# Side-chain swaps in a minibinder against an ArsR-type protein

The target was an HTH arsR-type domain-containing protein from Pseudomonadota.

Target sequence: METNSALAALSALAQPHRLAVFRHLVQLGPDGAFAGDLAAHLAIPPNTLSFHLKALQQAGLIQPEPLGRNIRYRADFEAMRGLVGFLTENCCGGDAALCAPADGPAKASGCC

Starting binder: SDYFSEEELKEFFKMMGEEGEYLAELAEEERKELAREMFLVFRDMFKVLYPEYSKKEMYRKLDALAENLAKMFLGEEERRRFRRWRRRRR

Predicted starting complex, target first:
């Protein structure tokens, strides 16, 4: 995953309402949830939730699925895999020039 | 440097331009709660994505990730408290 894509995803998650929404969808897995259910469960005003769902969707973290008049939202597994992989595999924020991920002893540098 | 280079952190704040004003307005207590919730989200994601990892391996990787995230939201003292809080979640 490219650094800019990872930073965009982190930016989208760095807001309490968006983070709570995303966490709930991660926990629900493939079943997902409709916007009304999310708003009620998380006690988030519907107009605020709509704004945050758009932000999460633009960051690629969730996918909308129209089902009749309603939209079901689900966490995107490929986006989750890319983000977690980027953050856990790059000890030095993905910059090998500053701290090579596999070269030096991680114990000495604090790199993992 | 740590998990994010200085250039990557600067780019992150640029990308948070419109949302960065929101973070700048957060009280310190709200930033601490945000960091804690982000850790829990990444832990949930890791469990779903990589169930083959042992608990020890998972938390070792998550702690490295969490240090990077804490630098975005927390000062030095709060980062130490955050490390202690994470340890209790093992």
């Amino acid at each position: 995953m490219e650094t800019n894509s990872a930073l965009a995803a982190l930016s989208a998650l760095a807001q309490p309402h968006r983070l709570a929404v995303f966490r709930h969808l991660v926990q629900l897995g493939p079943d997902g949830a409709f916007a009304g259910d999310l708003a009620a469960h998380l006690a988030i005003p519907p107009n605020t939730l709509s704004f945050h769902l758009k932000a999460l969707q633009q960051a690629g973290l969730i996918q909308p699925e129209p089902l009749g008049r309603n939209i079901r939202y689900r966490a995107d597994f490929e986006a989750m895999r890319g983000l977690v992989g980027f953050l856990t595999e790059n000890c030095c924020g993905g910059d090998a020039a500053l701290c090579a991920p596999a070269d030096g002893p991680a114990k000495a540098s604090g790199c993992c | 440097s740590d998990y994010f280079s200085e250039e990557e952190l600067k780019e992150f704040f640029k990308m948070m331009g419109e949302e960065g004003e929101y973070l700048a307005e957060l009280a310190e207590e709200e930033r601490k709660e945000l960091a804690r919730e982000m850790f829990l989200v990444f832990r949930d994601m890791f469990k779903v994505l990589y169930p083959e990892y042992s608990k020890k391996e998972m938390y070792r990787k998550l702690d490295a990730l969490a240090e990077n995230l804490a630098k975005m939201f927390l000062g030095e003292e709060e980062r130490r408290r955050f490390r202690r809080w994470r340890r209790r979640r093992r």

All structures and outcomes here were computed rather than measured, and real binding may differ.

## Y3→N, F12→H, N68→H and L69→H

In the prediction, Y3→N, F12→H, N68→H and L69→H appeared to impair binding. In the binder's first helix, F12 had rested against target L7 and L10, whereas the more polar histidine found no lasting partner. Binder H68 reached target C91 and C92, but the binder shifted and its M16 and L34 lost their contacts. Giving up the leucine patch plausibly contributed, and the starting binder remained the working design.

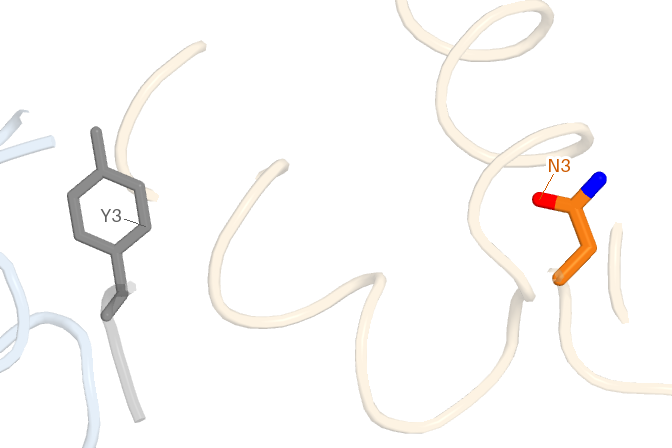
Binder swap Y3→N, with the old binder overlaid on the new pose, the old side chain gray, the new one orange and no target residue (blue in close-ups) near enough to draw. In every panel, a dashed line is a polar contact in that particular model; the text counts only contacts that most of the models share.

## E37→A and M38→F

E37→A with M38→F made for an essentially unchanged binder in the model. In the second helix, both positions still met target L19, and the phenylalanine also reached target L13 and A14. Binder K61, however, left target T88. The ring seemed tolerated, but neither swap was kept.

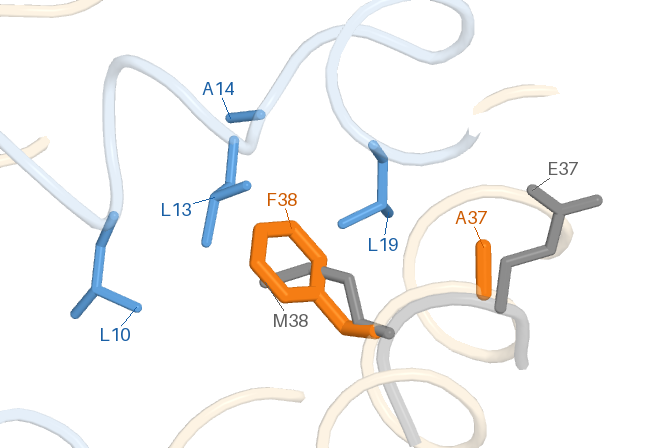
Binder swaps M38→F and E37→A beside target L10, L13, A14 and L19.

## M38→K and L69→K

The variant with M38→K and L69→K gave a large loss of predicted affinity. Binder M38 had leaned on target L19, and binder L69 had grazed target L10. No reliable complex emerged, so the new contacts were unknown. Placing charges in these nonpolar surroundings was a likely cause.

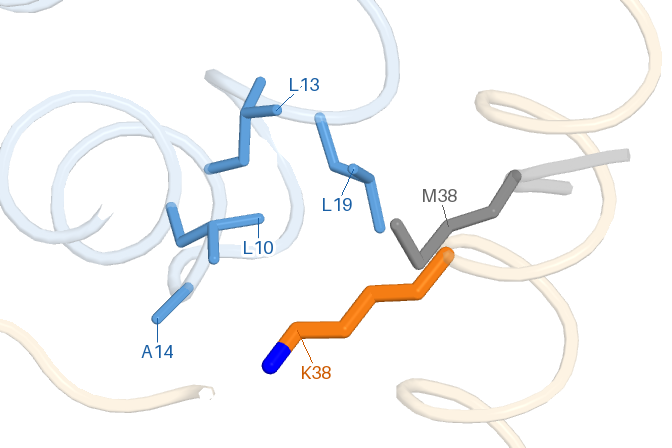
Binder swap M38→K with target L10, L13, A14 and L19.

## E19→R, L23→R, L40→I and L49→A

With E19→R, L23→R, L40→I and L49→A, binding was expected to be poorer. Binder L49 had covered target F77, M80, R81 and V84, of which alanine retained only R81. Reversing the charge of binder E19 removed its salt bridge to target R18, although binder E21 took over that pairing in a shifted pose. Either the lost bulk or the reversed charge could have mattered.

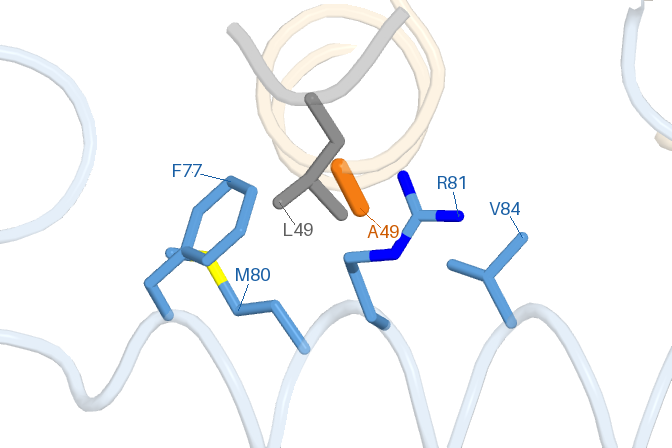
Binder swap L49→A facing target F77, M80, R81 and V84.

## D2→N, E37→D, V41→F and K61→R

Together, D2→N, E37→D, V41→F and K61→R were modelled as an affinity-enhancing change. In the second helix, F41 kept valine's contacts with target L19, F22 and R23 and extended to V26, suggesting room for a larger hydrophobic group. Binder N2 gained a hydrogen bond to the backbone of target E89, while binder D37 and R61 made only light contact in the altered pose. No swap could be credited alone, and all four entered the working design.

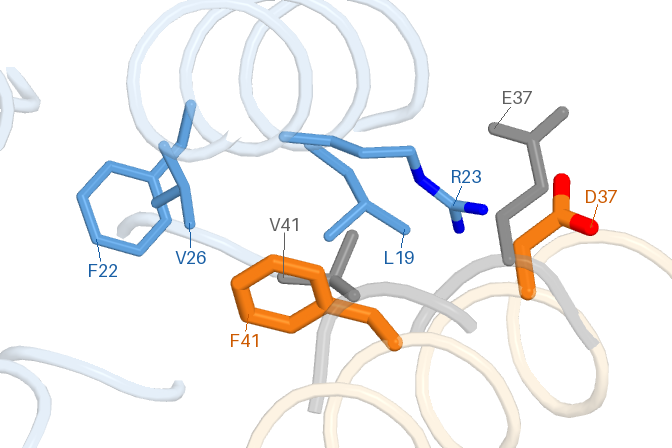
Binder swaps V41→F and E37→D near target L19, F22, R23 and V26.

## N2→H and E8→W

N2→H with E8→W appeared to weaken predicted binding. Binder E8 had touched target T3, and tryptophan added target L7, L10 and F86. However, binder F4 and E11 came off target L7, and histidine lost the hydrogen bond to target E89. The large ring may simply have displaced its neighbours.

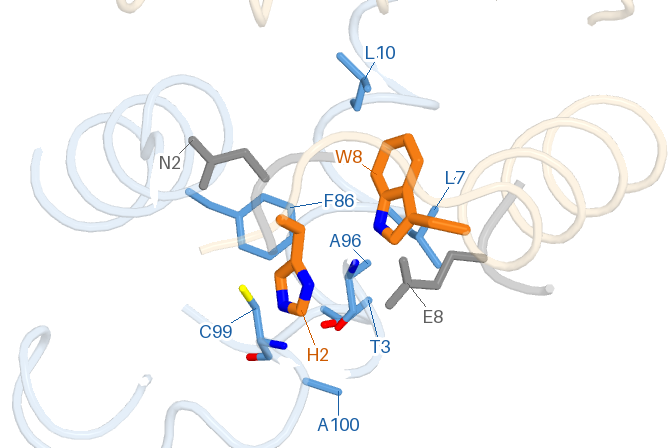
Binder swaps N2→H and E8→W with target residues including T3, L7, L10 and F86.

## Y3→F, L34→M, F42→D and R60→F

Y3→F, L34→M, F42→D and R60→F made for a far worse predicted binder, which could not be placed on the target with confidence. Binder F42 had sat among target L10, L83, V84 and L87. A carboxylate is costly to bury in such a hydrophobic cluster, making F42→D the main suspect, though it was not tested alone.

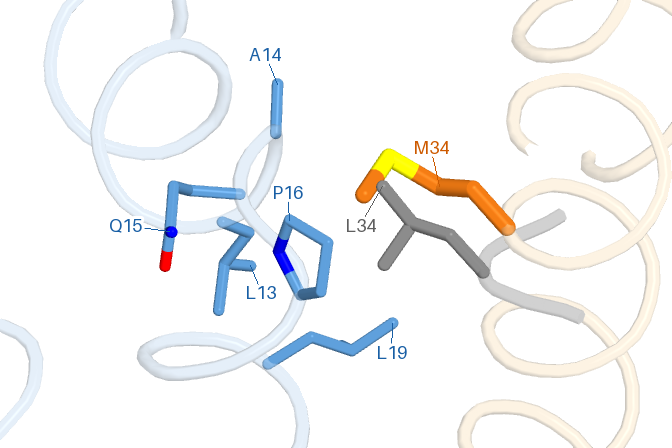
Binder swap L34→M beside target L13, A14, Q15, P16 and L19.

## E19→N and R89→H

The E19→N and R89→H variant led to a loss of predicted affinity. Binder N19 formed a hydrogen bond to target S11, which glutamate had only brushed, while binder position 89 stayed out of the interface. As the pose moved, binder N2 lost target E89 and binder F46 lost target V84, perhaps outweighing the new bond.

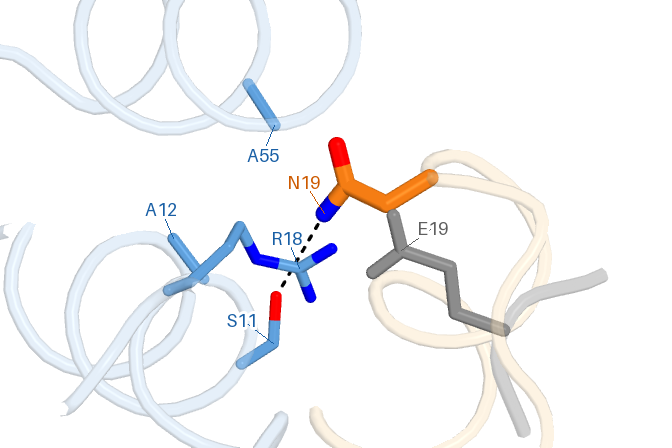
Binder swap E19→N, overlaid in the new pose, with target S11, A12, R18 and A55.

## S1→W and L65→V

With S1→W and L65→V, binding was expected to be much poorer. The terminal tryptophan settled against target C91, which serine had skimmed, and valine in the third helix still met target L87. These contacts did not explain the drop.

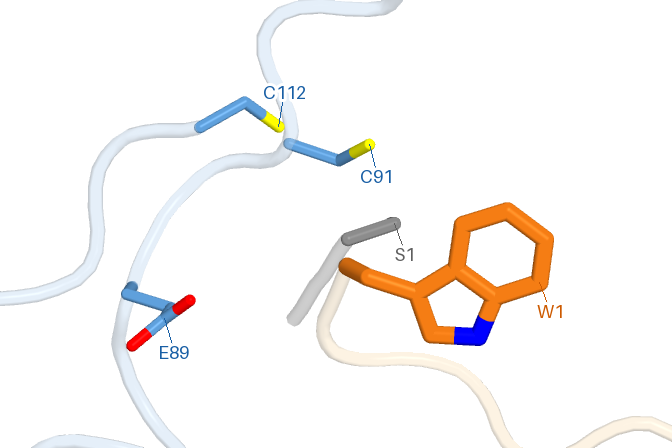
Binder swap S1→W near target E89, C91 and C112.

## M16→A and E19→N

M16→A with E19→N was computed to be an affinity-enhancing change. Binder M16 had lain against target S11 and A14, whereas alanine only grazed S11. Binder N19 lightly touched target S11, A12, R18, F51 and A55, and binder E8 gained target L7. Since E19→N had fared worse alongside R89→H, the smaller residue at 16 may have helped the first helix settle. Both swaps joined the working design.

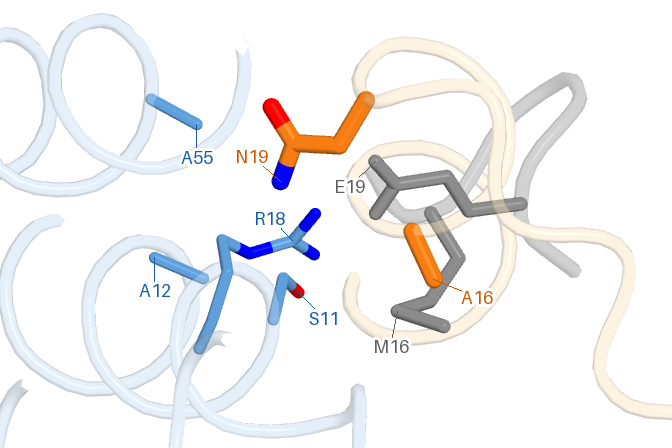
Binder swaps E19→N and M16→A, overlaid in the new pose, with target S11, A12, R18 and A55.

## E21→T, L34→M and F46→H

E21→T, L34→M and F46→H appeared to improve modelled binding. In the binder's loop, T21 replaced a salt bridge to target R18 with a hydrogen bond and lay against target A14 instead of Q15. The flexible M34 extended leucine's contact with target A14 to Q15 and P16. Binder H46 kept target T88 but not V84, and binder R61 gained a hydrogen bond to that threonine. A closer fit around the target's A14 loop may have helped, and all three swaps were carried forward.

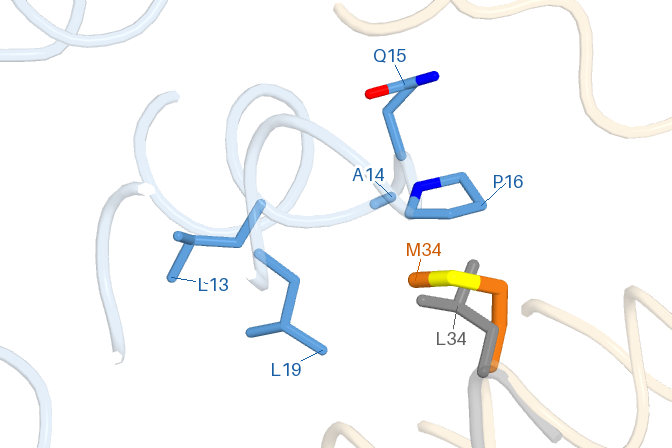
Binder swap L34→M alongside target L13, A14, Q15, P16 and L19.

## E8→T and R61→M

E8→T and R61→M made for a much worse binder in the prediction. Methionine still lay against target T88 but lacked arginine's hydrogen bond, and the shorter T8 kept target L7 while losing T3. Binder N19 also lost its bond to target S11. These polar links may have mattered more than packing alone.

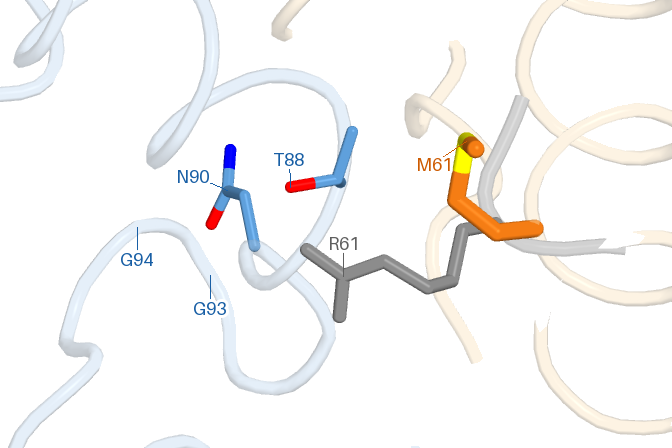
Binder swap R61→M with target T88, N90, G93 and G94.

## E11→D, F41→Y and A64→V

Combining E11→D, F41→Y and A64→V brought a steep loss of predicted affinity. Tyrosine kept target F22 and R23 but traded L19 for M80, possibly to accommodate its hydroxyl. The shorter D11 scarcely reached target L7, and binder V64 made only glancing contacts. Binder M38 also left target L13 and A14, so the damage may have been spread across two helices.

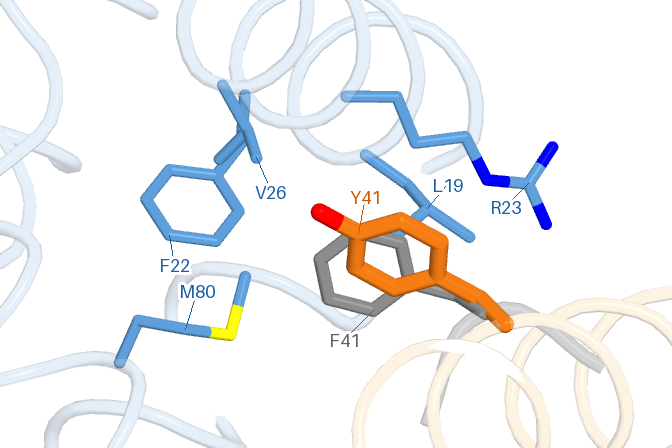
Binder swap F41→Y among target L19, F22, R23, V26 and M80.

## F4→Q and E8→K

With F4→Q and E8→K, binding was predicted to be poorer. Binder F4 had covered target L7, L10 and F86, none of which the polar glutamine held, and lysine gave up target T3 and L7. Binder E11 and F12 also shed contacts as the pose changed, suggesting that the original pair helped seat the first helix.

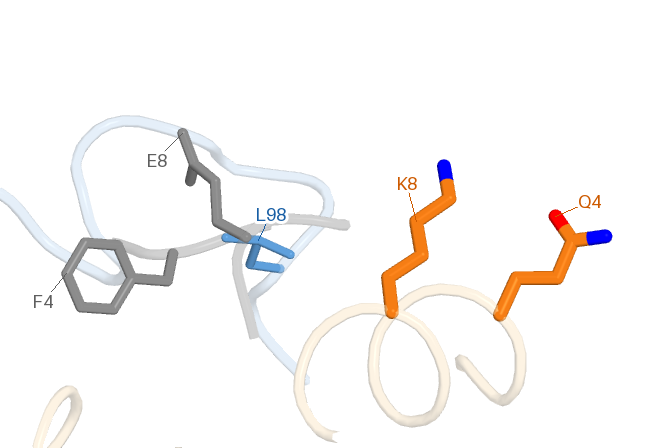
Binder swaps F4→Q and E8→K, overlaid in the new pose, with target L98.

## A16→E, T21→E and Y50→F

A16→E, T21→E and Y50→F were modelled as a strongly affinity-reducing change. Neither glutamate found a stable partner, and binder T21's links to target A14 and R18 vanished as the binder moved. Binder F50 added target R81 and G85 to the existing V84 contact. Glutamate at 21 had paired with target R18 in an earlier working design, so its charge alone was an unlikely explanation.

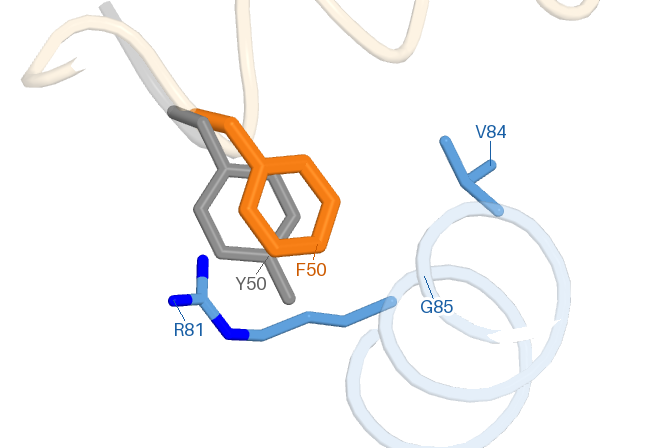
Binder swap Y50→F, overlaid in the new pose, with target R81, V84 and G85.

## N2→E, M15→I and M38→W

N2→E, M15→I and M38→W appeared to impair computed binding severely. Tryptophan added target L10 and a hydrogen bond to the backbone of target L13. However, glutamate lost asparagine's bonds to the target backbone at L87 and E89, and binder position 15 moved from target L7 and A8 to S11. The local gain may have come at the expense of the overall fit.

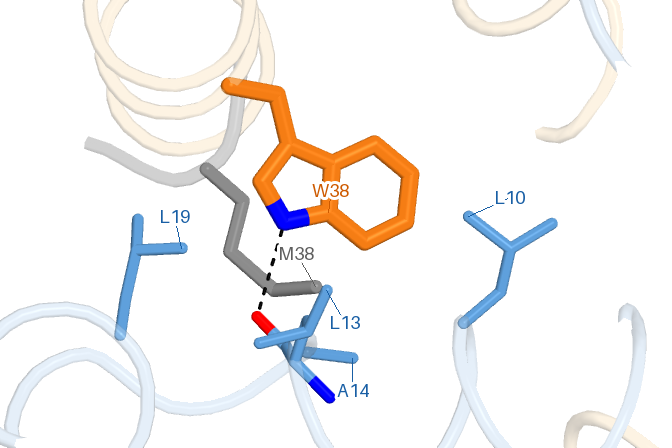
Binder swap M38→W against target L10, L13, A14 and L19.

## M34→L, F41→V and R61→I

The M34→L, F41→V and R61→I variant produced a large loss of predicted affinity. Leucine kept target A14 but lost Q15 and P16, and isoleucine's side chain could not hydrogen-bond to target T88. Valine met the same residues as phenylalanine, but the pose shifted and binder N19 and T21 lost their hydrogen bonds. The shorter side chains probably supported the interface less well.

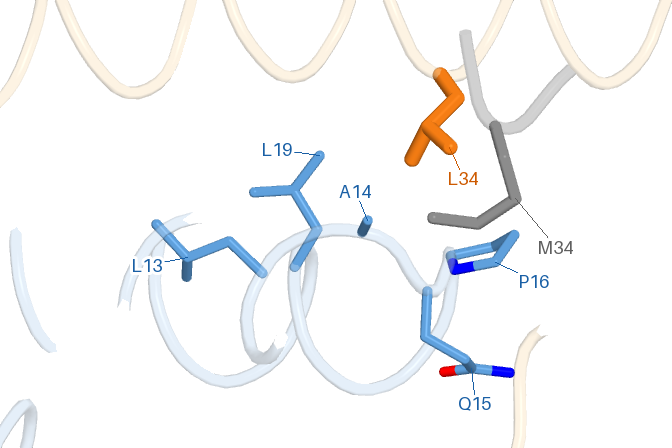
Binder swap M34→L next to target L13, A14, Q15, P16 and L19.

## The resulting design and what the target favored

The best design was the one completed by E21→T, L34→M and F46→H, which also carried D2→N, M16→A, E19→N, E37→D, V41→F and K61→R. It was predicted to be far better than the start, with a confidently modelled interface.

Final binder: SNYFSEEELKEFFKMAGENGTYLAELAEEERKEMARDMFLFFRDMHKVLYPEYSKKEMYRRLDALAENLAKMFLGEEERRRFRRWRRRRR

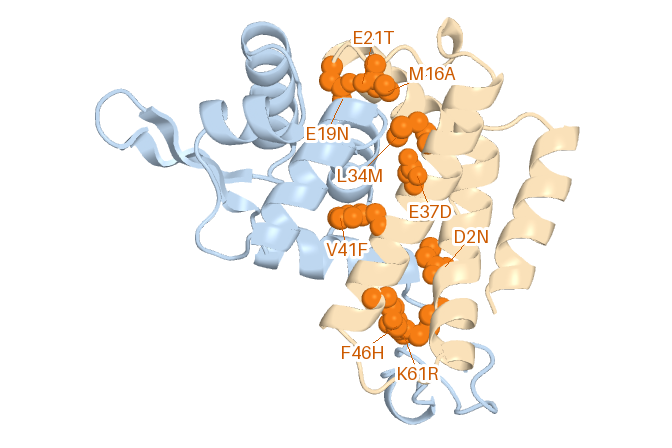
The final complex, with the target pale blue, the binder pale orange and side chains that differ from the start as orange spheres.

Because swaps came in groups, preferences at single positions remained inferences. The predictions favored a hydrophobic centre, with binder F42 among target L10, L83, V84 and L87, binder F41 on target L19, F22 and R23, and binder M45 and L49 around target M80. Aromatic F4 and F12 covered the target's first helix near L10, while flexible M34 and M38 followed the surface around target A14.

At the edges, the predictions favored a small residue at binder position 16 and side chains able to form hydrogen bonds: binder N2 to the target backbone at L87 and E89, and binder N19, T21 and R61 to target S11, R18 and T88, respectively.

They disfavored variants that put charge at binder positions 38 or 42, made 4 or 12 polar, trimmed 49, added a hydroxyl at 41, or gave up the hydrogen bonds at 2 or 61. Every variant that introduced a tryptophan gained local contacts yet was predicted to bind worse, so added bulk was best judged by its effect on the whole interface.